Researcher: The target is the phosphatase domain-containing protein of a viral polynucleotide kinase (PNKP): MTEQQYIDYMLAIRNSCLGRQIVIVDYDGTISDGTHRLQLLPTENQHLTETWLEFNQAAKYDEPIYDTIAVVNALYDAGKIIIVLTGRADHVRDDSEEWLRYHGVKHHHLVMRRATDNRKDTIIKEEFLRILGIGRILCAFDDSPSVIAHFRSLGLTVYAVTDYGDTSKREDLKSHGVETLK

The starting design is a 70-residue minibinder: DDDDEEDEEERRALAREQRELLRRARPRMTPGDRRRLQQVLNDYLNYYDEDDYPEFLRELMAILREVLAR

A model of the two together, with the target as the first chain:
């Protein structure tokens, strides 16, 4: 996909959303649980998107996060445009669409990282959000405290999916053991 | 940023250790442990870059060591 084709792709999505409010939904950790994939993390050259292929291929076996999916489906049924926006590389697009279909995730678009794009995830996501128009986005759902803070700094309303507390206090967890709600 | 041989050797060693700890910890993990690992993983996937990879692995391993200590 050329750079112009990529821009045209994003503009086509923007044009398909006219007249309706947009909801942005993160994939990994928001609607899917990929912790079973941790043994597949790249051992070398992890800055290259291509080294994540095996890790990403295993995503077809991720467990769904039913509570988030239920909220997403309710918003879809209320007439919102649902865009799943992920840093997961598009070398697994077909598997990722099949997973959404299999688990009943109602959505209009799946927007993924291009397999050749090695940029930081927030840069890639912000580029798309700005093409859509920040004012067009009703809200976003994400589980990453750092992404949540970043999206809020852009002016988005963001609903946090995970409630393991403030991640700025991870040092306490490392030094004193696990502080969890069972 | 830094792709030299020593940094890659460190990253390989951390990745091997993380895999071994995970293999041992997986049968003992609670749903809460899984959610903690999920949060660390997805924060890295969604926000941090390759310079943060060693610290990401250390954060995962800290959780796994806590699981094994129980």
């Amino acid at each position: 996909m050329t750079e112009q084709q990529y821009i045209d792709y994003m503009l086509a999505i923007r044009n398909s959303c006219l007249g309706r409010q947009i909801v942005i939904v993160d994939y990994d950790g928001t609607i899917s649980d990929g912790t079973h994939r941790l043994q597949l993390l790249p051992t070398e050259n992890q800055h290259l998107t291509e080294t994540w292929l095996e890790f990403n291929q295993a995503a077809k076996y991720d467990e769904p996060i039913y509570d988030t999916i239920a909220v997403v489906n309710a918003l879809y049924d209320a007439g919102k445009i649902i865009i799943v926006l992920t840093g997961r590389a598009d070398h697994v697009r077909d598997d990722s669409e099949e997973w959404l279909r299999y688990h009943g995730v109602k959505h209009h678009h799946l927007v993924m990282r291009r397999a050749t794009d090695n940029r930081k995830d927030t840069i890639i996501k912000e580029e798309f959000l700005r093409i859509l128009g920040i004012g067009r986005i009703l809200c976003a759902f994400d589980d990453s405290p750092s992404v949540i803070a970043h999206f809020r700094s852009l002016g988005l309303t963001v609903y946090a999916v995970t409630d393991y507390g403030d991640t700025s206090k991870r040092e306490d967890l490392k030094s004193h053991g696990v502080e969890t709600l069972k | 940023d830094d792709d030299d041989e020593e940094d890659e050797e460190e990253r390989r060693a951390l990745a091997r250790e993380q895999r071994e700890l995970l293999r041992r910890a997986r049968p003992r993990m609670t749903p809460g442990d899984r959610r903690r690992l999920q949060q660390v993983l997805n924060d890295y996937l969604n926000y941090y870059d390759e310079d943060d990879y060693p610290e990401f692995l250390r954060e995962l391993m800290a959780i796994l060591r806590e699981v094994l200590a129980r």

Where does it sit?

Modeller: Its three helices cover the target's stretch from Gly29 to Phe55 and reach a polar patch around Asp143, Ser144 and Ser146. All structures and outcomes here are computed, not measured.

Researcher: What happens in the first round, with Asn42Thr, Asp43Glu, Tyr47Ala and Glu59Gln?

Modeller: Binder Asn42 and Asp43 hydrogen-bond to that patch, Tyr47 lies against target Thr122 and Ser146, and Glu59 pairs with target Arg170. Predicted affinity is about level, so the starting design stays. Thr42 and Glu43 still bond to the patch, while the ring packing and salt bridge vanish. Gains and losses may cancel.

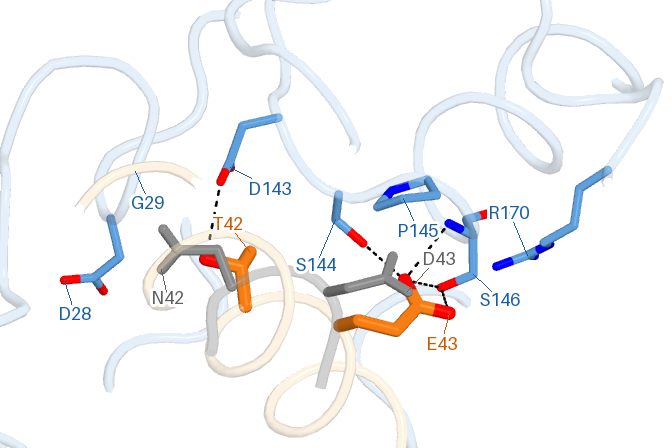
Asp43Glu and Asn42Thr near target Asp143, Ser144 and Ser146, with old side chains gray, new ones orange and target residues blue. Dashes in these pictures mark polar contacts in a single prediction; the description keeps to bonds found in a majority of the models.

Researcher: And Asp43Glu with Glu50Asp?

Modeller: Asp43 bonds to target Ser144 and the Ser146 backbone, and Glu50 touches target His47. Computed binding goes up, and both substitutions are kept. The longer Glu43 bonds to both serine side chains, and the shorter Asp50 adds a bond to the His47 backbone. Either could be responsible.

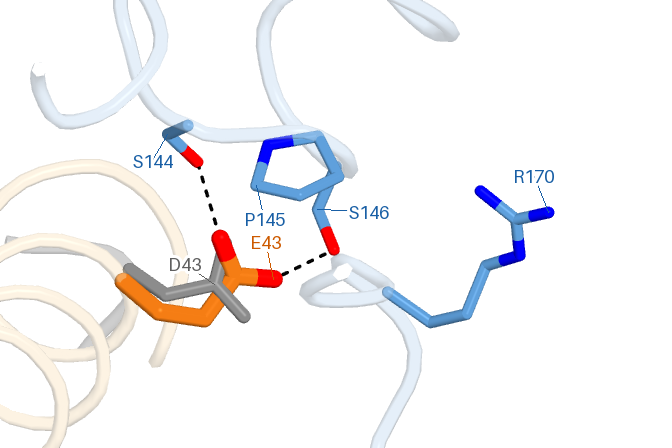
Asp43Glu beside target Ser144 and Ser146.

Researcher: What about Arg36Gln, Glu43Tyr, Leu45Lys and Asn46Trp?

Modeller: Arg36 has no lasting partner, Glu43 bonds to the serines, Leu45 meets target Trp52 and Phe55, and Asn46 touches target Ser144. The variant is far inferior by the score. It cannot be placed reliably, so crowding by the rings or a misplaced charge are only guesses.

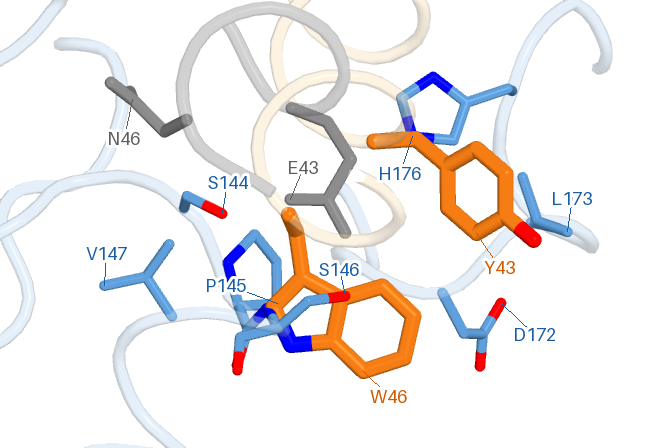
Glu43Tyr and Asn46Trp overlaid on the earlier pose, near target Ser144, Ser146 and Val147.

Researcher: What does Leu22Phe do?

Modeller: Leu22, in the first helix, rests on target Leu38 and Gln39. Predicted affinity is much higher, making this the best design so far. The ring keeps both partners and adds target Thr35 and His36, probably filling that helical surface better. The binder also shifts, and among other changes its Arg35 pairs with target Asp33.

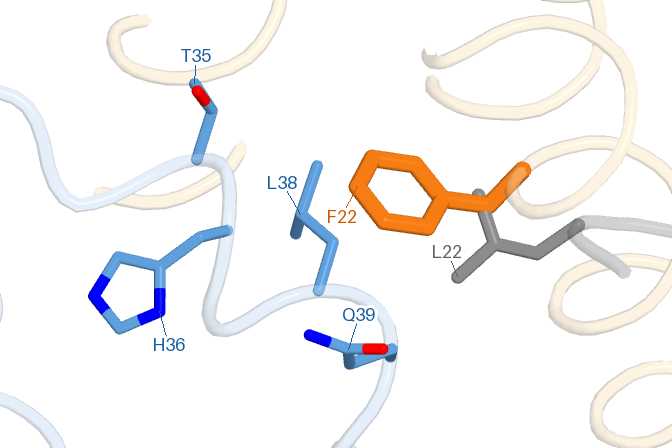
Leu22Phe with target Thr35, His36, Leu38 and Gln39.

Researcher: How about Arg19Lys with Tyr48Asp?

Modeller: Arg19 bonds to the target's Gln39 backbone and touches its Thr43, while Tyr48, in a binder loop, has no stable contact. Computed binding goes down. Lys19 bonds to the target's Leu41 backbone instead, Asp48 meets target Lys120, and binder Arg35 loses its salt bridge. This round cannot separate the two substitutions.

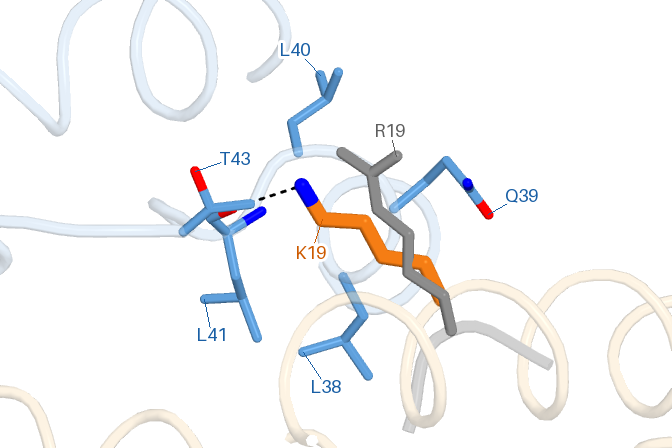
Arg19Lys near target Gln39, Leu41 and Thr43.

Researcher: And Arg19Lys alone?

Modeller: Starting from the same arginine contacts, the score is essentially unchanged, and arginine stays. Lysine bonds to target Thr43 and the Leu41 backbone. Binder Arg35 loses its bridge here too, which points to Tyr48Asp as the previous round's likely liability.

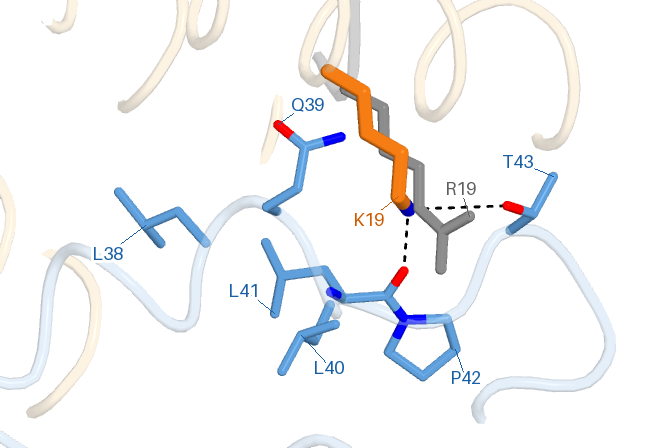
Arg19Lys alongside target Leu38 through Thr43.

Researcher: What comes of Ala15Leu?

Modeller: Ala15, in the first helix, sits against target Thr43. Predicted affinity is lower. Leucine also reaches target Leu41, but binder Arg12 loses its salt bridge to target Glu44, and Arg19 its backbone bond. The added bulk seems to unsettle its neighbours.

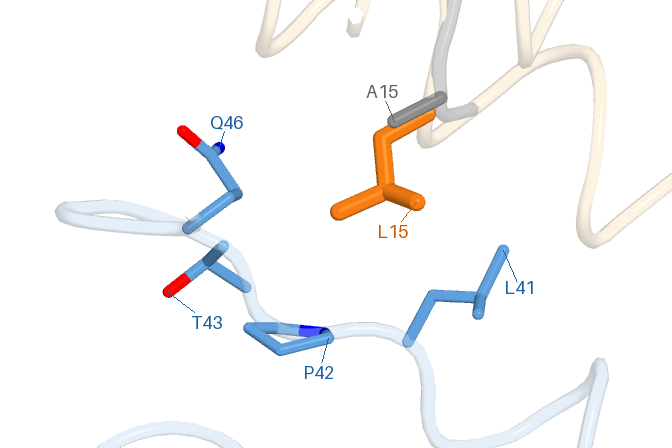
Ala15Leu near target Leu41, Thr43 and Gln46.

Researcher: And Arg19Lys with Leu45Lys?

Modeller: Arg19 holds the target's Gln39 backbone, and Leu45, in the second helix, lies on target Trp52 and Phe55. Computed binding goes down sharply. Lys45 leaves those rings and only grazes target Asp28, and binder Tyr44 loses Trp52 too. Since Arg19Lys alone is neutral, the likely cause is putting a charge against an aromatic patch.

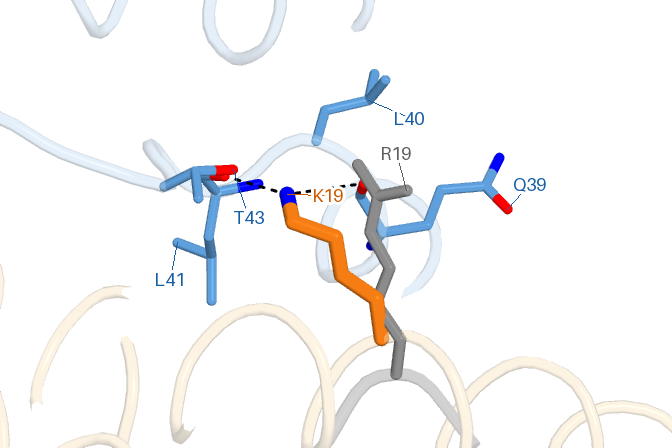
Arg19Lys beside target Gln39, Leu41 and Thr43.

Researcher: What about Gln18Met, Arg19Lys, Met29Leu and Leu41Met?

Modeller: Gln18 and Arg19 bond to the target backbone at Leu38 and Gln39, loop residue Met29 has no regular partner, and binder Leu41 touches target Leu38 and Phe55. This combination is superior by the score, and all four carry forward. Met18 lies on target Leu41, Lys19 bonds to the backbone of target Gln39 and Leu41, Leu29 brushes target Thr35, and Met41 keeps its predecessor's partners. Closer packing around target Leu41 may help, but no single substitution can take the credit.

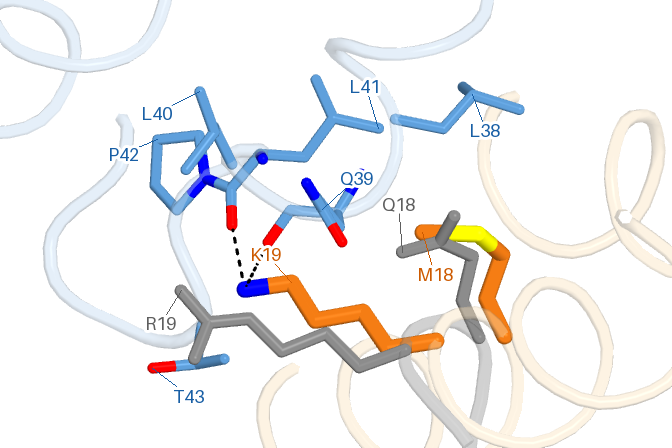
Arg19Lys and Gln18Met with target Leu38, Gln39 and Leu41.

Researcher: How does Ala15Leu fare in this background?

Modeller: Ala15 still touches target Thr43, and predicted affinity is again lower. Leucine gains target Leu41 while binder Lys19 stops packing against target Leu41 and Thr43, suggesting that the two compete for space.

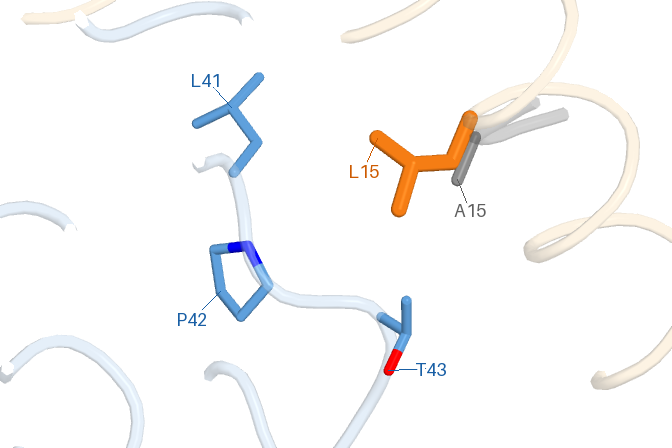
Ala15Leu beside target Leu41, Pro42 and Thr43.

Researcher: And Ala15Leu together with Gln39Thr?

Modeller: Ala15 has its Thr43 contact, and binder Gln39 only skims target Asp143. The pair is inferior by the score. Thr39 picks up target Pro145 and Tyr164, but Lys19 loses the same packing, and binder Tyr53 loses target Trp52. Leu15 plausibly remains the burden.

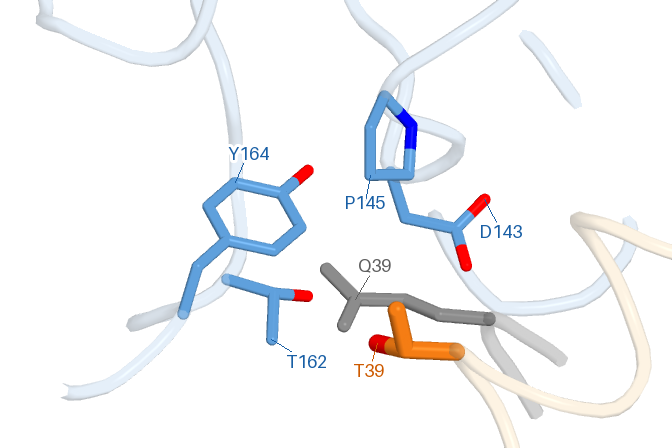
Gln39Thr near target Asp143, Pro145 and Tyr164.

Researcher: What does Leu37Tyr do?

Modeller: Leu37, in the second helix, nestles against target Thr35 and Leu38. Predicted affinity is far lower. No dependable pose emerges to explain it, though a larger ring with a polar tip may simply not fit.

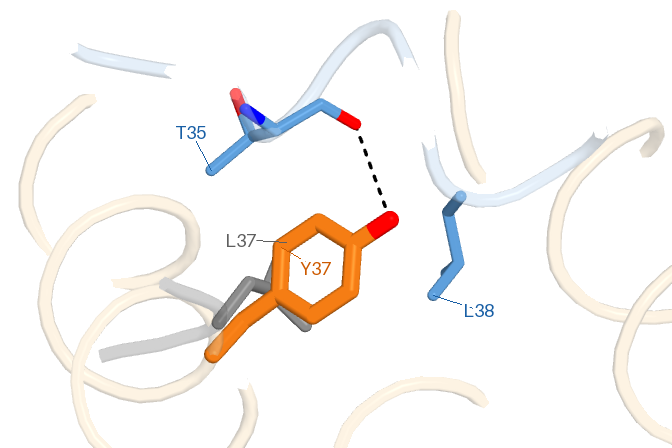
Leu37Tyr with target Thr35 and Leu38.

Researcher: And Arg11His, Leu37Tyr, Asn46Arg and Tyr47Thr?

Modeller: Leu37 sits as before, Arg11 grazes target Thr43 and Gln46, and Asn46 and Tyr47 touch target Asp121 and Thr122 respectively. Computed binding goes down steeply, again without a reliable placement. Leu37Tyr could account for that alone, so the others cannot be judged.

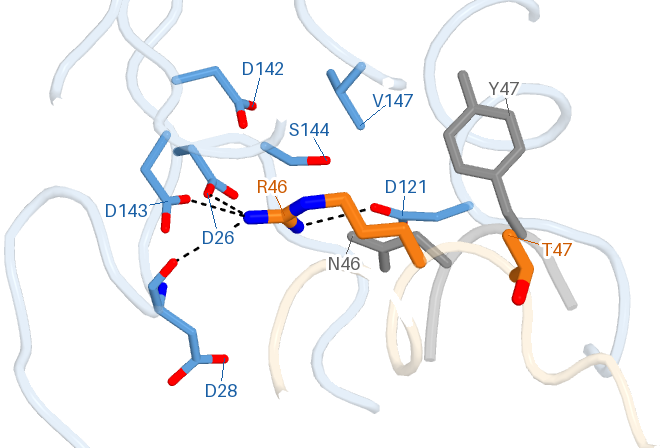
Asn46Arg and Tyr47Thr near target Asp121, Asp143 and Val147.

Researcher: How about Arg34Lys?

Modeller: Arg34 lies on target Asp33 and Thr35, forming a salt bridge with the aspartate. Predicted affinity holds about steady, so arginine is retained. Lysine keeps the packing and pairs with target Glu63, apparently trading one bridge for another.

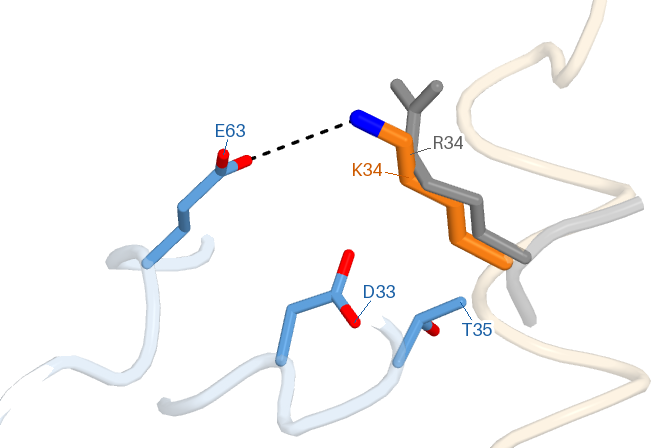
Arg34Lys among target Asp33, Thr35 and Glu63.

Researcher: What happens with Lys19Met?

Modeller: Lys19 bonds to the backbone of target Gln39 and Leu41 and touches Thr43. By the score, methionine is inferior. It still lies against target Leu41 and Thr43 but cannot donate hydrogen bonds as lysine and arginine do, which probably explains the drop.

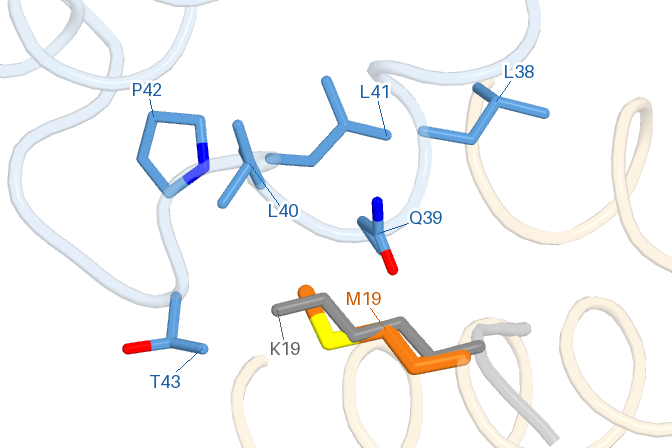
Lys19Met near target Gln39, Leu41 and Thr43.

Researcher: And Ala15Leu with Gly32Arg?

Modeller: Ala15 rests on target Thr43, and Gly32, in the second helix, scarcely reaches target Asp163. Computed binding goes down. Arg32 forms a salt bridge with Asp163, but binder Arg12 loses its own and Lys19 loses packing. The new pair apparently cannot offset Leu15.

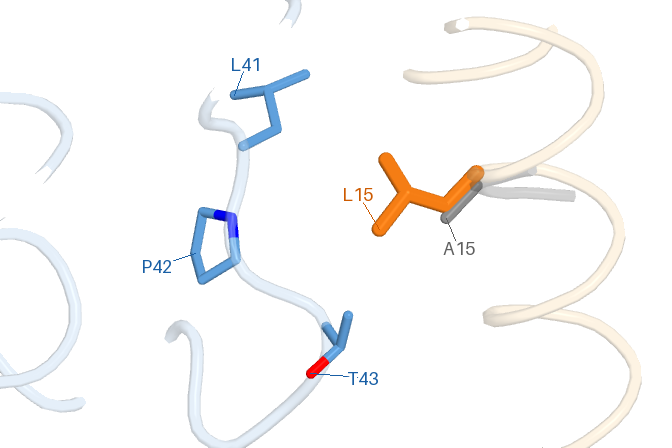
Ala15Leu with target Leu41, Pro42 and Thr43.

Researcher: Which design is best overall?

Modeller: The one carrying Gln18Met, Arg19Lys, Leu22Phe, Met29Leu, Leu41Met, Asp43Glu and Glu50Asp. Its interface is confidently modelled, and its predicted affinity is far higher than at the start: DDDDEEDEEERRALAREMKELFRRARPRLTPGDRRRLQQVMNEYLNYYDDDDYPEFLRELMAILREVLAR

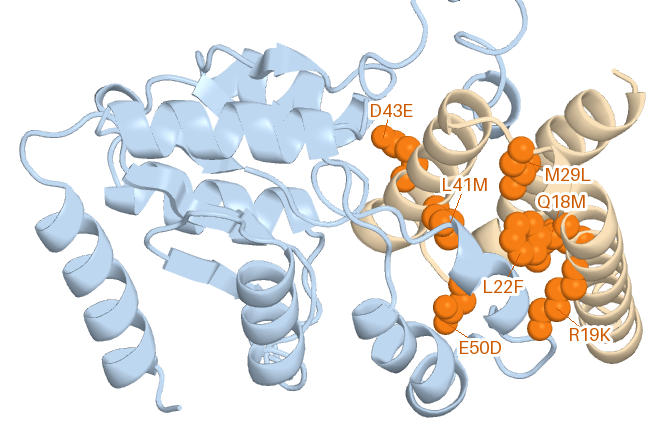
The final complex, with the target pale blue, the binder pale orange and the substituted side chains as orange spheres.

Researcher: So what does this target want from a binder?

Modeller: The predictions favor a hydrophobic centre, with binder Phe22, Leu37 and Met41 around target Leu38, and Leu45 on target Trp52 and Phe55. Around it they favor hydrogen bonds, including lysine or arginine at binder position 19 for the target backbone. Glu43 for the target serines and Asp50 for target His47 are supported only as a pair, and position 34 accepts arginine or lysine. They favor keeping binder Ala15 small, and avoiding methionine at 19, tyrosine at 37, lysine at 45 and probably aspartate at 48.